Nanobody variants against a peptidase domain protein

The target is a peptidase domain protein from Pseudomonadota.

Target sequence: MKHLILPFVCLLALPAAADSDQDRARDALARGEILPLSTILARIEADVAGRVIEVDYDEDDGRFIYEIEMLLFDGRLLELEIDAQTGVIIDSEYEDDD

Starting nanobody, numbered sequentially along the chain: EVQLVESGGGVVQPGGSLRLSCAASGFTISKRNIYWYRQAAGIERELIASITTSGIATYVDSVKGRFTISRDNSENTMYLQMNSLRAEDTGLYYCASTPPGFRGFSGKITYWGQGTLVTVSS

All structures and effects on binding described here are computed predictions, not laboratory measurements.

Variant 1. In the binder's CDR2 loop, Ser50 goes to Val and Thr58 to Trp. Both original residues hydrogen-bond to the backbone of target Ile89, and Thr58 rests against target Val88 and Ile89. Predicted affinity falls sharply. No reliable binding pose emerges, perhaps because both hydroxyls are lost and tryptophan needs too much room.

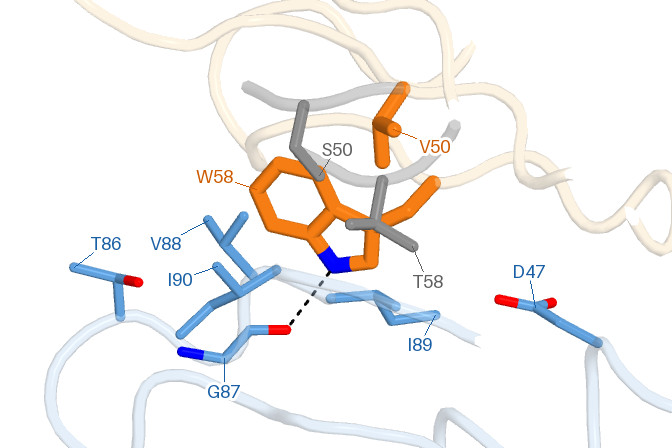
Thr58 to Trp and Ser50 to Val near target Val88 and Ile89, with old side chains gray, new ones orange and target residues blue. Each close-up shows one of several predicted models, with close polar atoms joined by dashes; the text goes by what most predictions agree on, which may be fewer bonds.

Variant 2. The substitutions are Tyr59 to Phe, Arg103 to Gln and Ser106 to Asn. Tyr59 grazes target Val88. In CDR3, Arg103 forms salt bridges with target Asp91 and Glu93, and the Ser106 backbone hydrogen-bonds to target Arg63. The combination is predicted to be harmless but is not kept. Gln103 has no stable partner and Asn106 only brushes Arg63, so those bonds seem dispensable here.

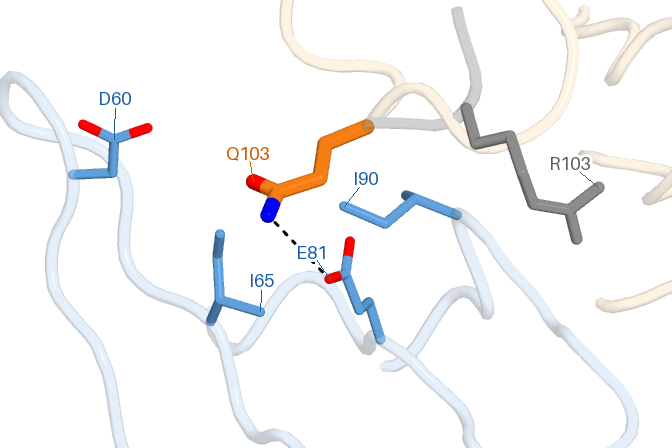
Arg103 to Gln near target Asp60, Ile65 and Glu81, with the old binder overlaid on the new pose.

Variant 3. Thr53 changes to Ser, Ile56 to Thr and Arg103 to Gly, replacing two light contacts around target Ser92 and the salt-bridging arginine. The variant comes out behind in the prediction. Its placement is uncertain; since glutamine is tolerated at 103, glycine's flexibility or the CDR2 substitutions may matter more than the lost charge.

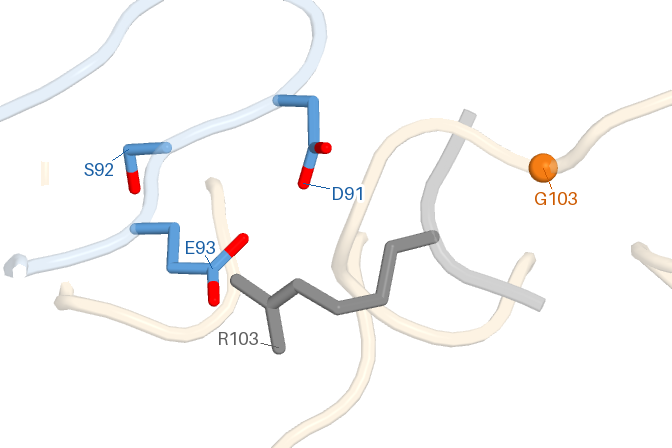
Arg103 to Gly, overlaid on the earlier pose beside target Asp91 and Glu93.

Variant 4. Tyr59 to Lys accompanies Gly104 to Ala. The tyrosine skims target Val88, and the glycine target Glu81 and Asp91. Predicted affinity holds level, and the starting design stays. The Lys59 backbone bonds to target Arg43, Ala104 meets target Ile90, and binder Arg103 trades target Glu93 for Glu81, so gains and losses may cancel.

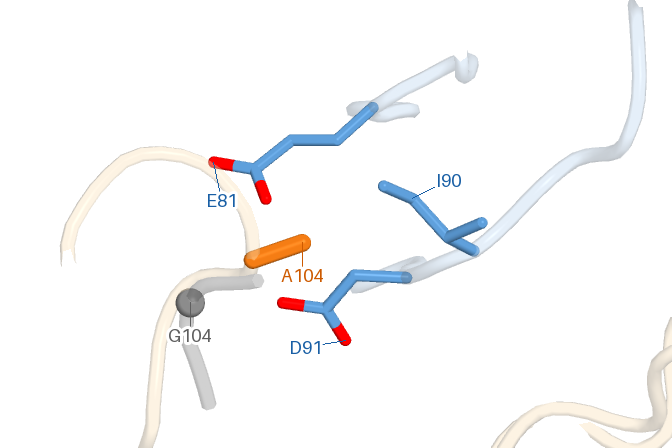
Gly104 to Ala beside target Glu81, Ile90 and Asp91.

Variant 5. Ser50 to Phe and Thr58 to Asn replace the partners of the target Ile89 backbone, while Gly107 to Arg alters a faint contact with target Arg63. The set is predicted to be very harmful. It yields no dependable pose, plausibly through crowding at 50 or repulsion between the arginines.

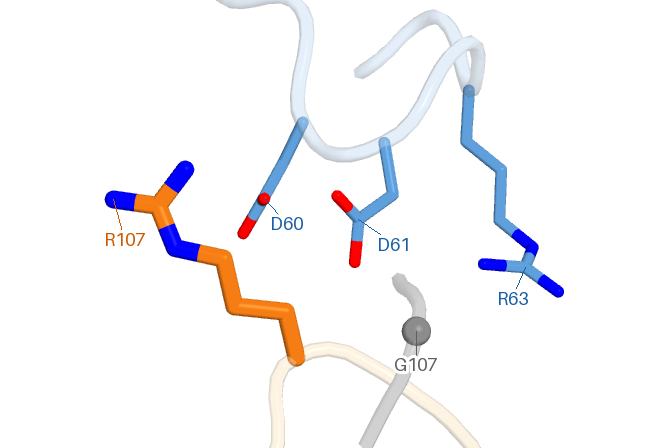
Gly107 to Arg, overlaid on the earlier pose near target Asp60, Asp61 and Arg63.

Variant 6. Ser50, bonded to target Ile89, goes to Arg, and Gly107, near target Arg63, to Trp. This is predicted to destabilize the complex greatly. The binder cannot be placed reliably, again suggesting little room at 50, although tryptophan could also be responsible.

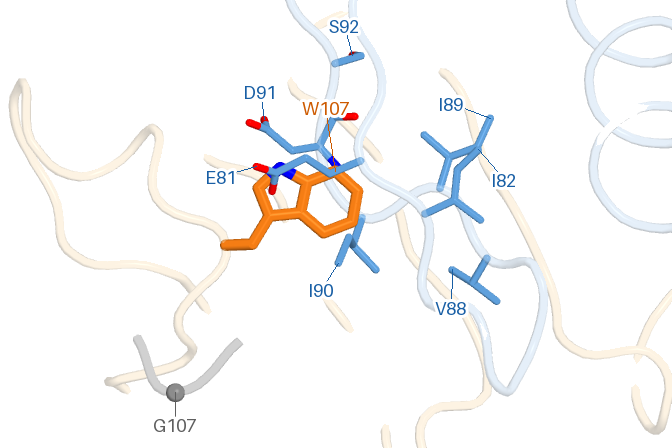
Gly107 to Trp, overlaid on the earlier pose with target Glu81, Ile90 and Asp91.

Variant 7. Thr58 to Ser is paired with Gly107 to Ser. The threonine lies against target Val88 and Ile89, and the glycine grazes target Arg63. Predicted affinity rises substantially, making this the best design so far. Ser58 keeps the packing and hydrogen bond, and the Ser107 backbone bonds to Arg63, though binder Thr52 leaves target Ile89 and binder Arg103 leaves target Glu93. An easier fit at 58 or the added bond could explain the gain.

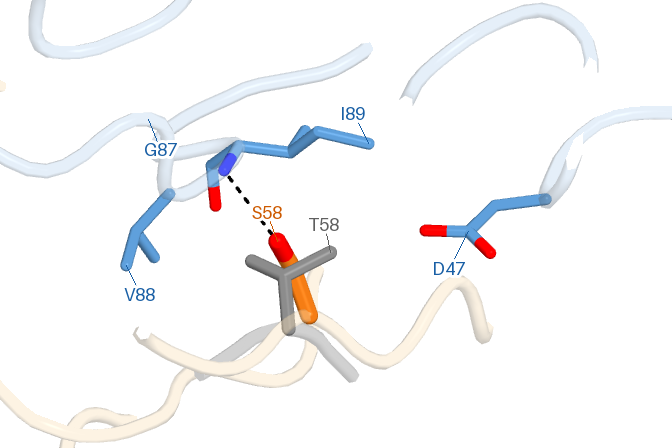
Thr58 to Ser beside target Val88 and Ile89.

Variant 8. Ser58 goes to Tyr, Phe105 to Lys and Ser107 to Gln. The serines bond to target Ile89 and Arg63 respectively, while Phe105 now only brushes target Asp60 and Glu81. The prediction puts this variant far behind. No trustworthy pose results, possibly because tyrosine cannot fit where serine meets the target backbone.

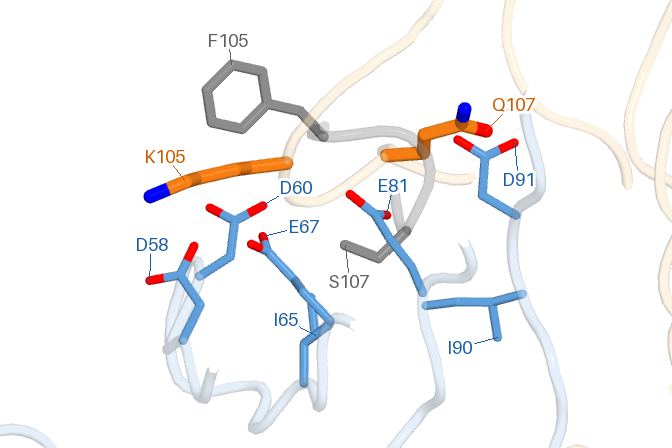
Phe105 to Lys and Ser107 to Gln, overlaid on the earlier pose near target Asp60, Glu81 and Ile90.

Variant 9. Tyr35 changes to Lys, Tyr59 to Trp and Phe105 to Tyr. In CDR1, Tyr35 packs against target Ile90 and bonds to its backbone; the others make only glancing contacts. Predicted binding is about unchanged, and nothing is carried forward. Lys35 keeps only the packing, Trp59 stays marginal and Tyr105 has no lasting partner. New contacts elsewhere, including a bond from the binder's Gly101 backbone to target Asp91, may compensate.

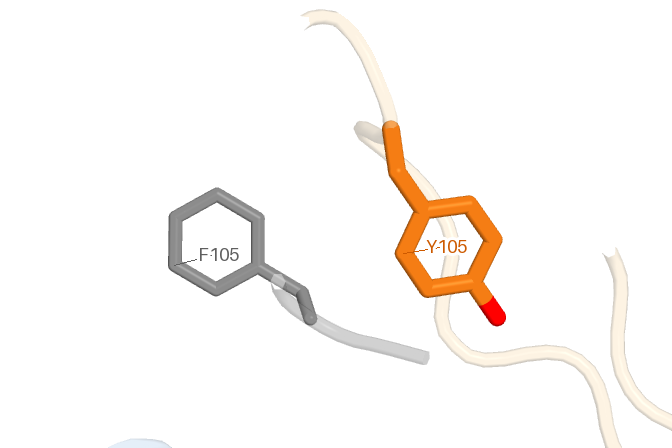
Phe105 to Tyr, with the old binder overlaid on the new pose and no target residue close enough to draw.

Variant 10. Ser54 to Thr comes with Phe105 to Tyr. Ser54 bonds to target Ser92 and rests on target Tyr94, while Phe105 skims target Asp60 and Glu81. The pair is predicted to strengthen binding and gives the best design so far. Thr54 adds packing against Ser92, Tyr105 settles against Asp60, and binder Ser107 reaches target Ile90. Closer packing from either substitution is a likely reason.

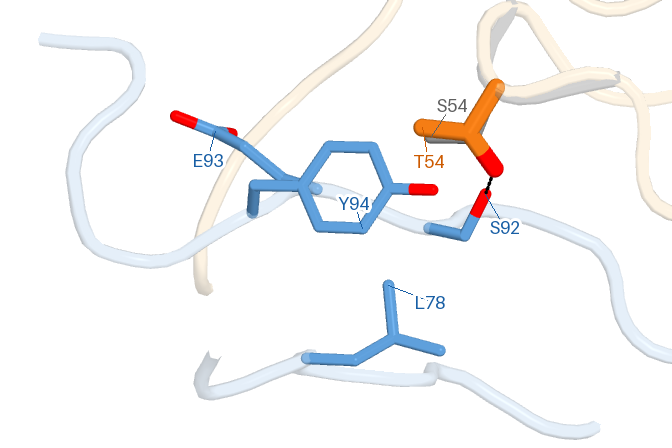
Ser54 to Thr beside target Ser92 and Tyr94.

Variant 11. The substitutions are Ser58 to Leu, Pro100 to His and Gly101 to Arg. Ser58 bonds to target Ile89, Pro100 grazes target Asp91, and the Gly101 backbone bonds to that aspartate. Predicted affinity falls steeply. There is no reliable pose to inspect, but leucine lacks serine's hydroxyl, and replacing proline and glycine may reshape CDR3.

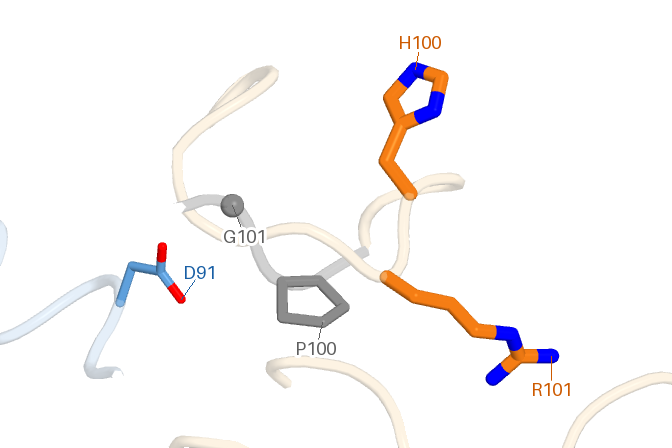
Gly101 to Arg and Pro100 to His, overlaid on the earlier pose near target Asp91.

Variant 12. Thr52 goes to Leu, Ala57 to Thr and Gly104 to Pro. Thr52 contacts target Ile89 and Asp91 and bonds to Ser92, Ala57 has no steady partner, and the Gly104 backbone bonds to target Glu81. The variant comes out ahead in the prediction and becomes the best design so far. In a shifted pose, Leu52 lies along target Ile89 through Ser92, Pro104 meets target Ile90, and Thr57 remains free. Binder Arg103 gains salt bridges to target Asp58 and Asp60. These gains apparently outweigh hydrogen bonds lost at binder positions 33, 52 and 104, and proline may help by stiffening the loop.

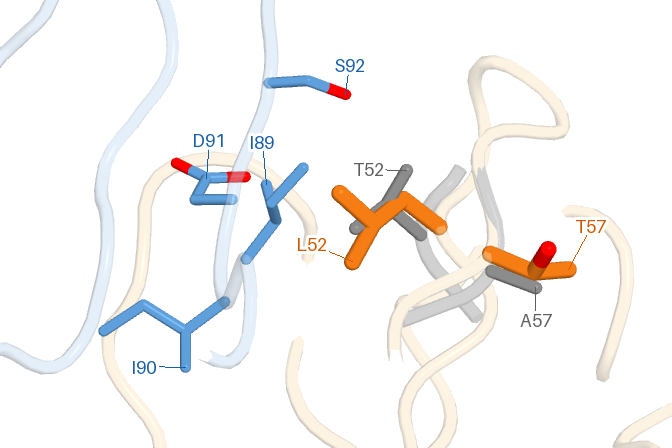
Thr52 to Leu and Ala57 to Thr with target Ile89 through Ser92.

Variant 13. Thr54 to Trp joins Arg103 to Lys. Thr54 contacts target Ser92 and Tyr94, while Arg103 now bridges target Asp58, Asp60, Glu67 and Glu81. The pair is predicted to weaken binding greatly. Lys103 keeps only the Glu81 bridge, suggesting that its single amine cannot span the acidic cluster as arginine's broad guanidinium does. Trp54 may contribute too, as it loses packing against Ser92, and binder Leu52 parts from target Ile89.

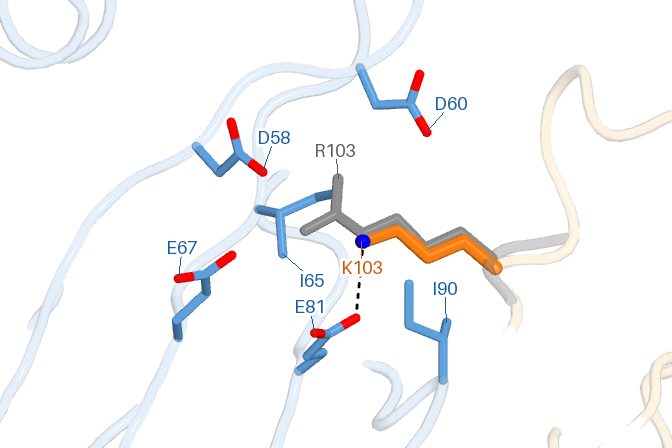
Arg103 to Lys among target Asp58, Asp60, Glu67 and Glu81.

Variant 14. Tyr35 to Met and Ser58 to Leu replace side chains bonded to the target backbone at Ile90 and Ile89. They are predicted to destabilize the complex severely. No convincing pose remains, probably because neither replacement offers a hydroxyl to that strand.

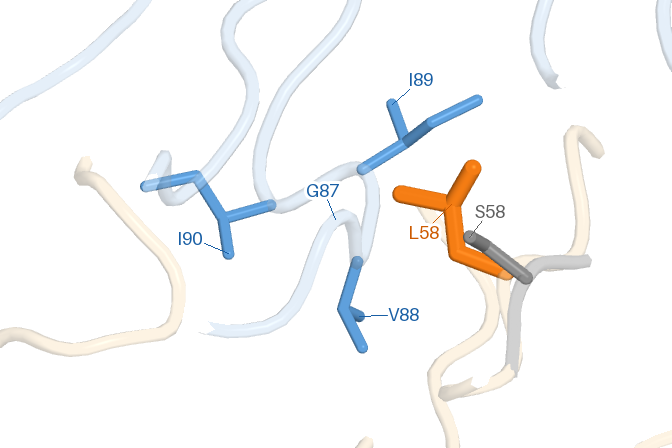
Ser58 to Leu, overlaid on the earlier pose beside target Val88 and Ile89.

Variant 15. Leu52 changes to Ile, Arg103 to Gly and Tyr105 to Gly. Leu52 covers target Ile89 through Ser92, Arg103 holds the acidic cluster, and Tyr105 packs against target Asp60, Arg63, Ile65 and Ile90 while bonding to Asp83. Predicted affinity falls a long way. Ile52 preserves leucine's contacts, whereas the glycines hardly reach the target, making the lost CDR3 side chains the likelier cause.

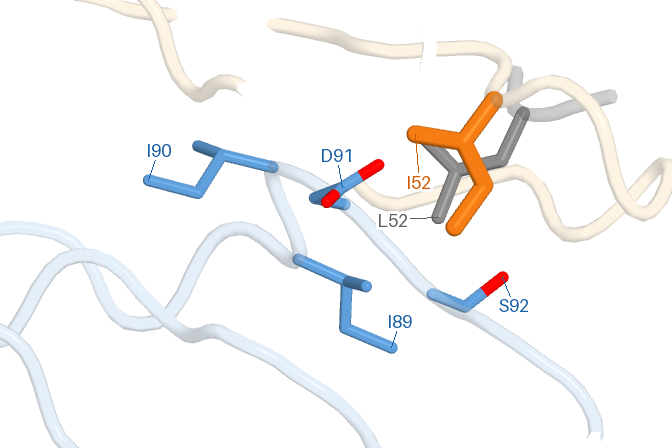
Leu52 to Ile along target Ile89 through Ser92.

Variant 16. Thr54, against target Ser92 and Tyr94, goes to Asp, and Ser58, against target Val88 and Ile89, returns to Thr. This is predicted to be highly harmful. The pose becomes uncertain. Because the starting design accommodates Thr58, a negative charge near target Glu93 is a plausible cause, though threonine may add to the cost.

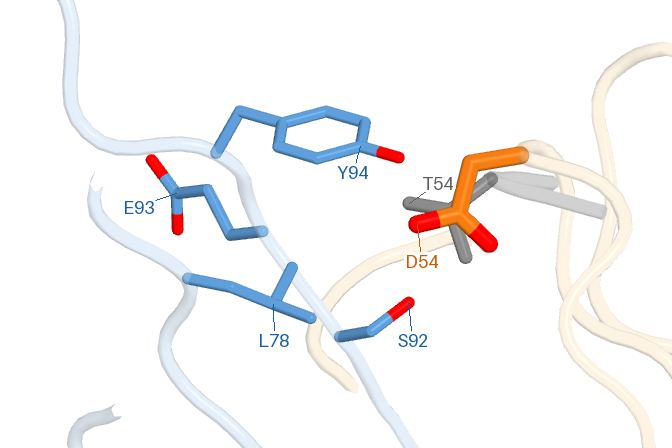
Thr54 to Asp, overlaid on the earlier pose near target Ser92, Glu93 and Tyr94.

Variant 17. Tyr105 to Phe and Ser107 to Gly restore two starting residues. Tyr105 bonds to target Asp83 and packs around target Ile65, while Ser107 now lacks a stable contact. The prediction shows little difference, and the substitutions are not kept. Phe105 loses target Asp83 and Ile90 but retains Asp60, Arg63 and Ile65, suggesting that the ring matters more than its hydroxyl.

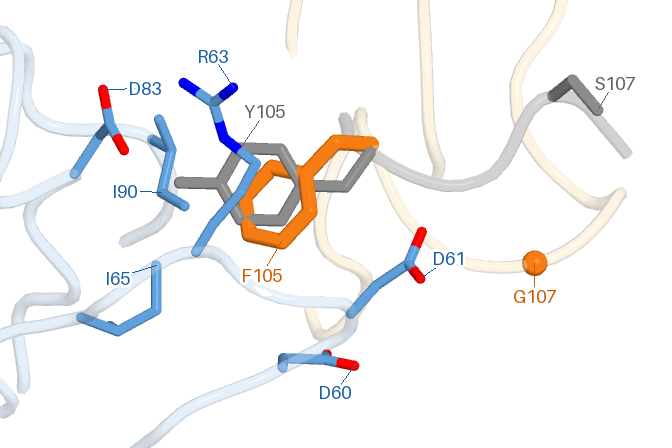
Tyr105 to Phe and Ser107 to Gly near target Asp60, Arg63, Ile65 and Asp83.

The best design overall is variant 12, which has a confidently modelled interface and comes out far ahead of the start in the prediction. It carries Thr52 to Leu, Ser54 to Thr, Ala57 to Thr, Thr58 to Ser, Gly104 to Pro, Phe105 to Tyr and Gly107 to Ser.

Final sequence: EVQLVESGGGVVQPGGSLRLSCAASGFTISKRNIYWYRQAAGIERELIASILTTGITSYVDSVKGRFTISRDNSENTMYLQMNSLRAEDTGLYYCASTPPGFRPYSSKITYWGQGTLVTVSS

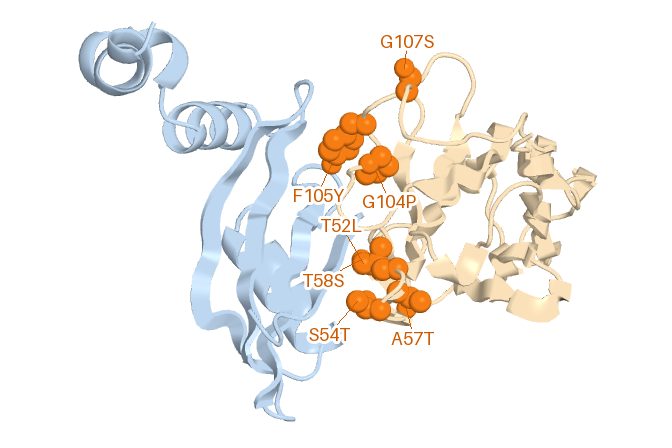
The final complex, with the target pale blue, the binder pale orange and side chains that differ from the start as orange spheres.

The predictions favor a binder that follows the target from Val88 to Tyr94, combining hydrogen bonds to its backbone with close packing. On the binder, this means serines at 50 and 58, an aliphatic side chain such as leucine at 52, and a small hydroxyl-bearing residue at 54. Binder Tyr35 adds a bond and packing at target Ile90, although one variant tolerates lysine there.

In the final pose, the favored CDR3 has arginine at 103 for the target's acidic cluster, proline at 104 against target Ile90, and an aromatic ring at 105. Binder position 59 accepts varied side chains. The predictions argue against larger residues at 50, anything bulkier than threonine at 58, tryptophan or aspartate at 54, glycine or lysine at 103, and large residues at 107. Every variant combines substitutions, so these preferences for individual positions remain inferences.